The binder, a nanobody, covers a patch of helices, strands and loops where hydrophobic side chains lie among charged ones. The target is a transcriptional repressor from the Microgenomates group, or possibly one domain of it. All structures and outcomes here are computed, not measured.

Target sequence: MNLDLTLSSLRDKGYKITNVRKEVVGIFSKADKPLSAGEVHNILQTSGLSVNKTTVYRELVFLLKAGCLIEVNLKPKEISYESKDLMHHHHLVCETCGKVDNVTNCLAKELEEDVLKKKGFKISRHSLEFYGTCADCSKKA

Starting nanobody: QVQLQESGGGLVQAGGSLRLSCAASGSSSLFGSMGWYRQAPGKQREFVAISRLVTTRYAGSVKGRFTISRDNAKNTVYLQMNSLEPEDTAVYYCNVTDFGDEYWGQGTQVTVSA

Predicted complex (target, then binder):
């Protein structure tokens, strides 16, 4: 997600770009992993923007509906959000410490192409996350 | 601090319909997810449906028969249950998450007679 291109696209579609909206787009433009609503809120507070929970959710809903973000379910009972541009990055979740890392070699593109070729089915989305033990936690065993 | 009030349960014959409601109070904020779980006698609580901010998800056993919806202005989630079967008999629990905190309703009994 490029900050300036995203903001320009939203303006071209007639959306108002408030300071909060600009900052939330900025947060996701720099993020390399999914963020929860609470993490977004904490980053905004640290940057000097005092916003309530409803405002954070409202901006997330806006960006989700605008096609800029996707919802990602990495942990039980906690929804995270990431740039749509990162949707082919698969997450590695350590079940011991909760660390989240990424794998960028996505075999799902090959499967999607194969399914389209062989079945005529156009896959619009998928979800694939891996759970296990990170290198640091494995060394402690 | 979030309080959940479920309603709409009851007794219905197989093939019938019920609509469950769960109103959340104690906050004016949107919720990251609102959903439904159920627990039959002698079984573990199981997932039924969830409404995230923009997506929904269903357990395989209810897909096509149940529809979840939410009214964010009222902080209320609904579960429309159609084509009910005796196997749907359970206590249905509302579940809401808000910034990592999880809240549960008291449950509402749904009984589907053969």
């Amino acid at each position: 997600m490029n900050l300036d291109l995203t903001l320009s696209s939203l303006r071209d579609k007639g959306y108002k770009i408030t300071n909060v909206r600009k900052e939330v787009v900025g947060i996701f433009s720099k993020a390399d992993k999914p963020l929860s609503a609470g993490e977004v809120h904490n980053i905004l507070q640290t940057s000097g923007l005092s916003v309530n929970k409803t405002t954070v959710y409202r901006e997330l809903v806006f960006l989700l509906k605008a096609g800029c973000l996707i919802e990602v379910n990495l942990k039980p009972k906690e929804i995270s959000y990431e740039s749509k541009d990162l949707m082919h990055h698969h997450h590695l979740v350590c079940e011991t410490c909760g660390k989240v890392d990424n794998v960028t070699n996505c075999l799902a593109k090959e499967l999607e192409e194969d399914v389209l070729k062989k079945k005529g089915f156009k896959i619009s989305r998928h979800s694939l996350e891996f759970y296990g033990t990170c290198a640091d936690c494995s060394k402690k065993a | 601090q979030v309080q959940l009030q479920e309603s709409g349960g009851g007794l219905v014959q197989a093939g019938g319909s019920l609509r469950l409601s769960c109103a959340a109070s104690g906050s004016s904020s949107l919720f990251g997810s609102m959903g439904w779980y159920r627990q039959a006698p002698g079984k573990q609580r199981e997932f039924v449906a969830i409404s995230r901010l923009v997506t929904t998800r269903y357990a395989g056993s209810v897909k096509g028969r149940f529809t979840i919806s939410r009214d964010n202005a009222k902080n209320t989630v609904y579960l429309q249950m159609n084509s009910l079967e005796p196997e749907d008999t359970a206590v249905y629990y509302c579940n809401v998450t808000d910034f990592g905190d999880e809240y549960w309703g008291q449950g509402t009994q749904v009984t589907v007679s053969a």

Numbering is sequential along each chain, not by an antibody scheme. Each variant is built on the template, the best design so far, and compared with it.

## Variant 1: L53N and D98V

L53N with D98V is expected to lower affinity sharply. In the template, CDR2's Leu53 rests against the target's Tyr57, Val61, Leu64 and Tyr81, while CDR3's Asp98 forms a salt bridge with target Lys53 and a hydrogen bond to Tyr57. Asparagine is polar for so hydrophobic a site, and valine can make neither of aspartate's bonds. The variant has no reliable placement, so either could be responsible.

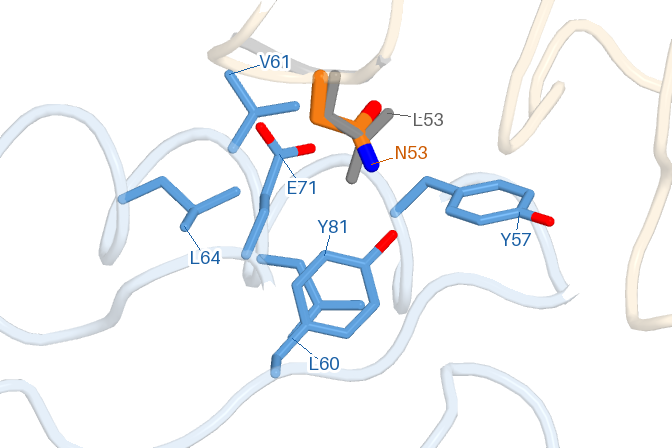
L53N laid onto the template's pose near target Tyr57, Val61, Leu64 and Tyr81, with the old side chain gray, the new one orange and target residues blue. In every panel, a dashed line is a polar contact in that particular model; some don't hold up in repeat predictions, and the text doesn't count them.

## Variant 2: E102D

In the E102D variant, the binder's predicted hold is weaker. Glu102 in CDR3 lies against target Lys77 and pairs with its charge. Aspartate keeps the charge with less reach, but the resulting pose is too uncertain to show whether the bridge survives.

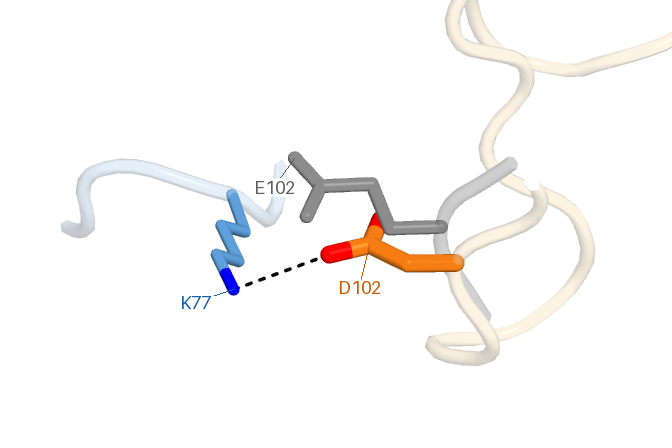
E102D beside target Lys77.

## Variant 3: G32V and F99Y

G32V with F99Y is predicted to reduce affinity greatly. Gly32 in CDR1 and Phe99 in CDR3 both hydrogen-bond to target Tyr57 through their backbones, and the Phe99 ring nestles among the target's Ala37, Gly38, His41, Lys53, Val56 and Tyr57. Both changes add bulk, so crowding is plausible, though no dependable pose confirms it.

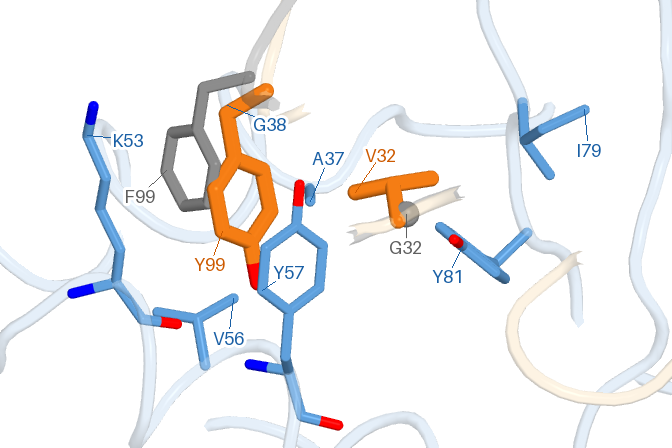
F99Y and G32V laid onto the template's pose near target Ala37, Gly38, Val56 and Tyr57.

## Variant 4: F31L and R52S

The computed outcome of F31L with R52S is a loss of affinity. Phe31 in CDR1 only grazes target Tyr57, while Arg52 in CDR2 lies along the target's Glu71, Asn73 and Ile79. Both side chains shrink, and with the new placement unresolved, their effects cannot be separated.

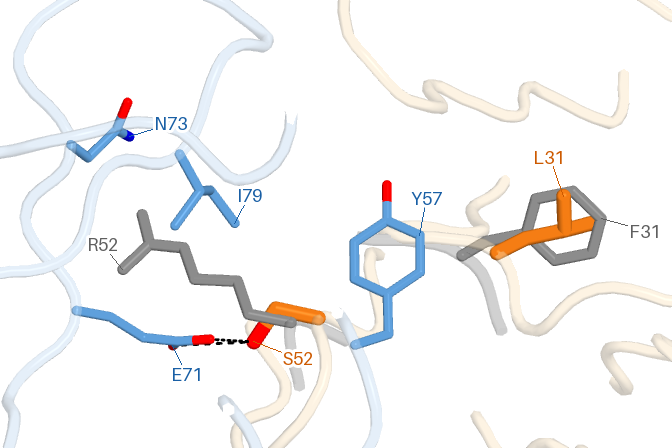
R52S and F31L with target Tyr57, Glu71, Asn73 and Ile79.

## Variant 5: L53W and D98P

L53W with D98P is expected to lower affinity. Tryptophan keeps binder position 53 hydrophobic but may be too large for leucine's niche. Proline removes the charge facing target Lys53 and constrains the CDR3 backbone. Neither explanation can be checked, because the pose is uncertain.

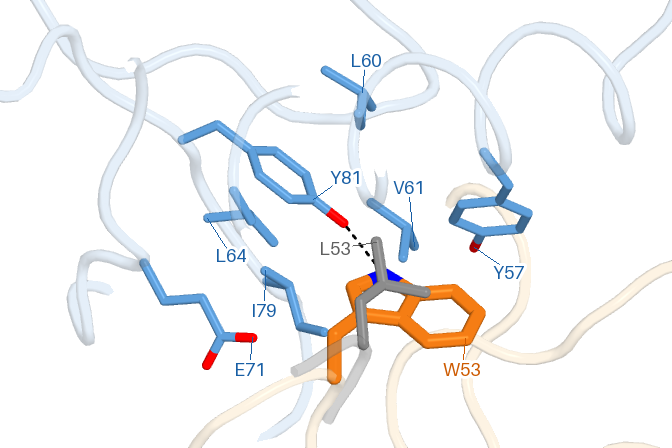
L53W among target Tyr57, Val61, Leu64 and Tyr81.

## Variant 6: G32I and F99L

With G32I and F99L, the modelled hold is much weaker. Isoleucine adds a branched side chain where the binder's backbone meets target Tyr57, and leucine replaces a broad ring with a smaller, nonplanar group. No trustworthy pose emerges, but hydrophobicity alone seems insufficient for this pair of sites.

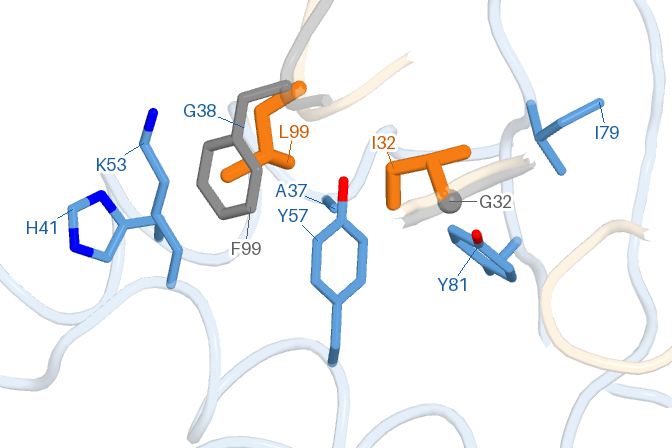
F99L and G32I laid onto the template's pose near target Ala37, His41 and Tyr57.

## Variant 7: L53Y and T55S

L53Y with T55S is predicted to reduce affinity severely. Thr55 in CDR2 hydrogen-bonds to target Glu71 through both backbone and side chain. Serine keeps the hydroxyl but loses a methyl, while tyrosine brings a large ring and a polar tip to Leu53's hydrophobic site. The tyrosine is the more drastic change, but an unreliable pose leaves the cause open.

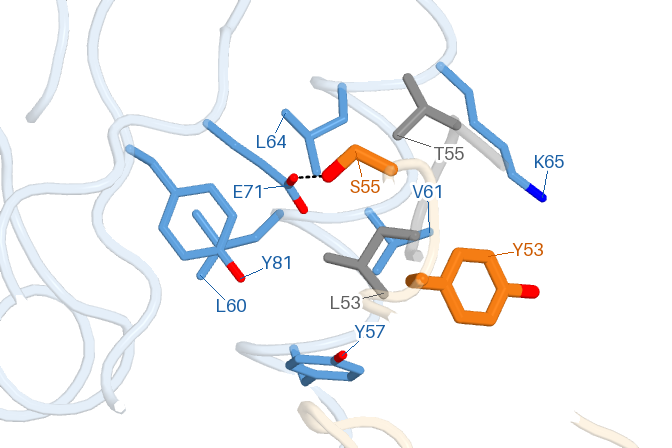
L53Y and T55S with target Val61, Leu64, Glu71 and Tyr81.

## Variant 8: G32S and F99Q

The computed result of G32S with F99Q is a large loss of affinity. Serine is a modest addition beside target Tyr57, whereas flexible, polar glutamine probably replaces Phe99's packing poorly. The binder again cannot be placed with confidence. Because these two positions have only changed together, neither is individually shown to be essential.

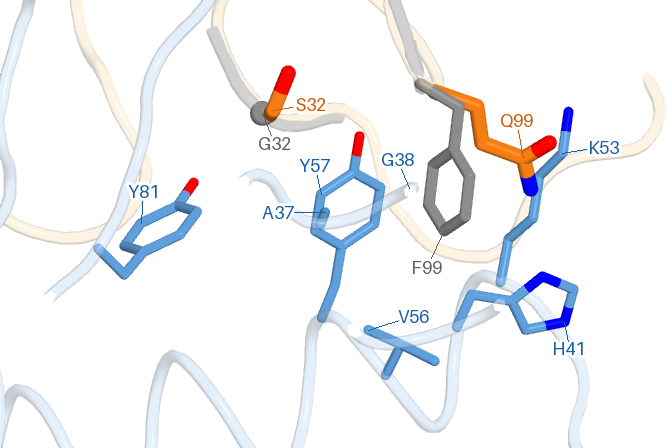
F99Q and G32S laid onto the template's pose near target His41, Val56 and Tyr57.

## Variant 9: T55F

T55F is expected to lower affinity. Phenylalanine lacks the hydroxyl that the binder's Thr55 offers target Glu71, and it is much bulkier. The lost hydrogen bond is a likely cause, although the variant's contacts are uncertain.

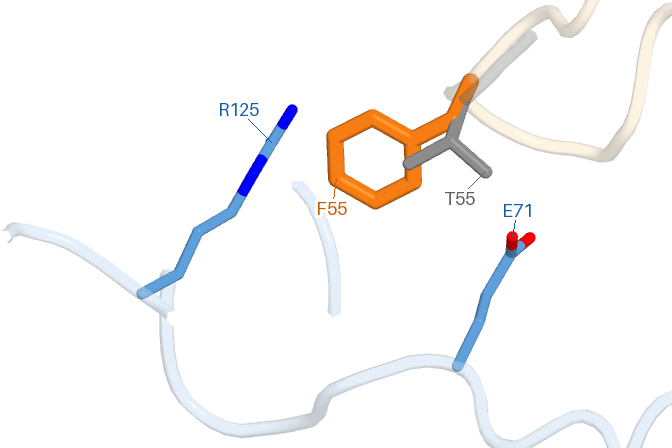
T55F with target Glu71 and Arg125.

## Variant 10: T97S

In the T97S variant, the predicted hold is weaker. Thr97 in CDR3 merely brushes the target's Tyr57 and Lys77, and the variant has no reliable pose, so contacts do not explain the result. Threonine's branching may help shape the loop.

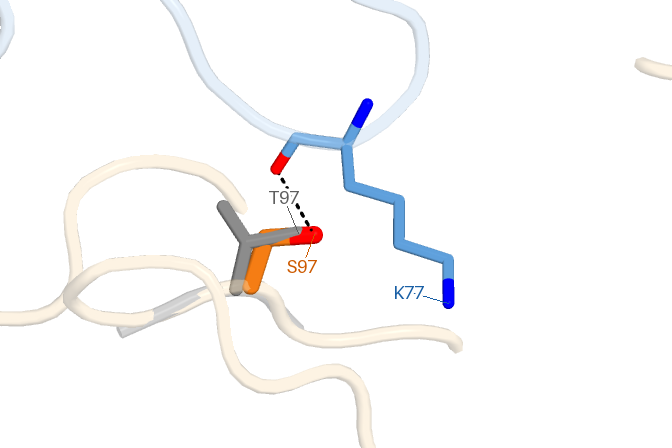
T97S near target Lys77.

## Variant 11: S29K and L30F

S29K with L30F is predicted to reduce affinity greatly. In CDR1, Ser29 scarcely reaches target Thr54, while Leu30 leans on target Tyr57. Lysine adds positive charge near a helix bearing the target's Lys53 and Arg58, and phenylalanine needs more room. Repulsion and crowding are both possible, but the pose is too doubtful to decide. The starting design remains the template.

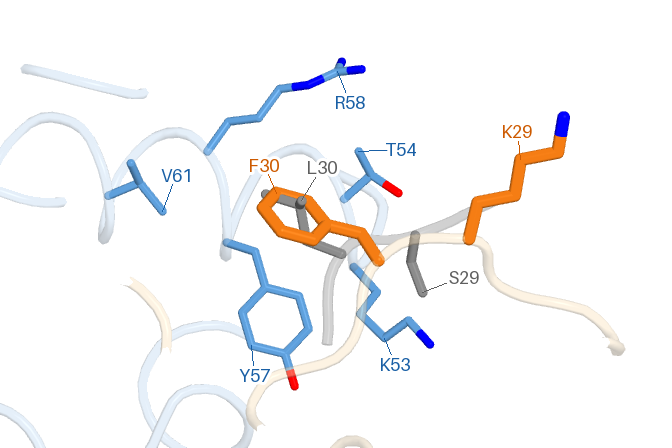
L30F and S29K with target Lys53, Thr54, Tyr57 and Arg58.

## Variant 12: D98Y and E102D

The computed outcome of D98Y with E102D is improved affinity. The binder's Tyr98 gives up aspartate's salt bridge and hydrogen bond and instead packs against the target's Lys53 and Tyr57. An aromatic ring suits both a lysine's hydrocarbon stem and another ring. Asp102 keeps the bridge to target Lys77 with less packing, and the binder's Arg52 gains a hydrogen bond to target Asn73.

Since E102D alone is unfavorable, tyrosine is the likelier source of the gain. Both changes enter the template.

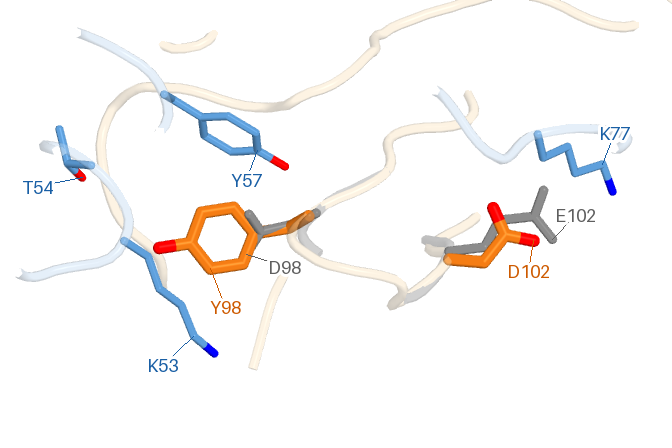
D98Y and E102D with target Lys53, Tyr57 and Lys77.

## Variant 13: R52A

R52A is expected to raise affinity substantially. Arg52 packs against the target's Glu71 and Ile79 and hydrogen-bonds to Asn73, whereas alanine only skims Glu71, Leu74 and Ile79. However, the binder shifts, bringing its framework Tyr37 onto target Pro76, its Ile50 onto target Leu74 and its Val54 onto target Lys65.

Removing the long arginine may let the surfaces settle together more favorably. Smallness is no guarantee, since polar serine here, paired with F31L on the earlier template, does not help. R52A joins the template.

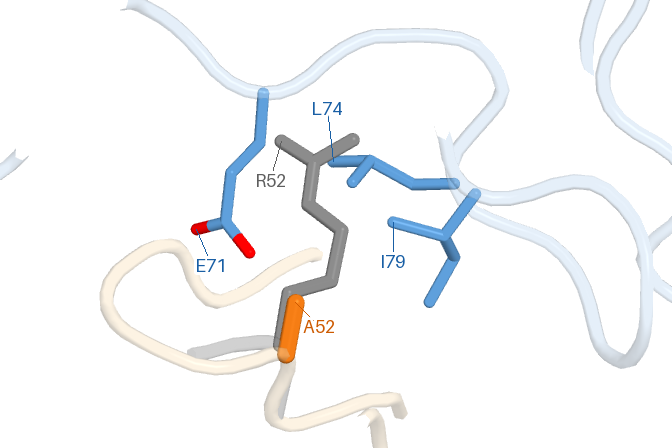
R52A near target Glu71, Leu74 and Ile79, with the old binder laid onto the new pose.

## Variant 14: Y98D

In the Y98D variant, the modelled hold is weaker. Restored to the binder, aspartate hardly contacts the target's Lys53 and Tyr57, and its original salt bridge does not return. This single change supports the value of tyrosine's packing, and Tyr98 stays.

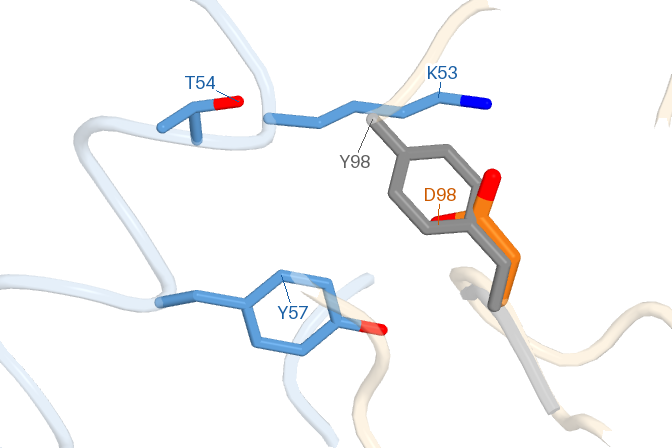
Y98D with target Lys53, Thr54 and Tyr57.

## Variant 15: S29N and L53R

S29N with L53R is predicted to reduce affinity drastically. The binder's Ser29 is peripheral, just reaching target Thr54 and Arg58, but its Leu53 now contacts the target's Tyr57, Leu60, Val61, Leu64 and Tyr81. Burying arginine's charge there is probably costly, though the change is not isolated and no reliable pose results. The template stands.

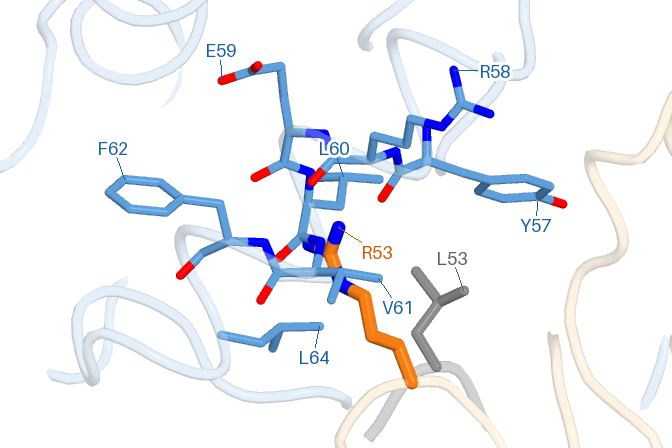
L53R laid onto the template's pose near target Tyr57, Leu60, Val61 and Leu64.

## What this target wants

The best design is variant 13, carrying R52A, D98Y and E102D. Its interface is confidently modelled, and its predicted affinity is far above that of the start.

Final nanobody: QVQLQESGGGLVQAGGSLRLSCAASGSSSLFGSMGWYRQAPGKQREFVAISALVTTRYAGSVKGRFTISRDNAKNTVYLQMNSLEPEDTAVYYCNVTYFGDDYWGQGTQVTVSA

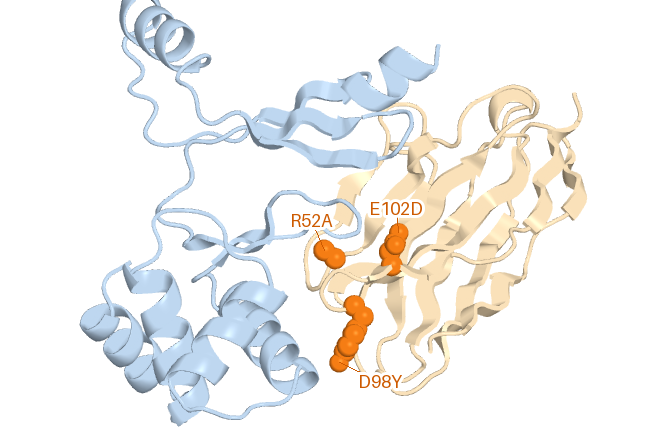
The final complex, with the target pale blue, the binder pale orange and side chains that differ from the start as orange spheres.

The predictions favor a binder gathered around target Tyr57, which meets Leu30, Gly32, Leu53, Tyr98 and Phe99. They favor leucine at binder position 53 for the hydrophobic patch, phenylalanine at 99, and tyrosine over aspartate at 98. In CDR2, they favor Thr55's hydroxyl and the backbone bonds of positions 53 to 55 facing target Glu71. Alanine at 52 appears to let the binder settle onto target Leu74 and Pro76, with its Thr97 joining the contact on Pro76. An acidic residue at 102 pairs with target Lys77, though nothing shows aspartate to be better than glutamate.

The predictions disfavor phenylalanine at binder position 55 and serine at 97. On the evidence of paired changes only, they also discourage polar or oversized residues at 53, replacing Gly32 and Phe99, and enlarging Ser29 and Leu30.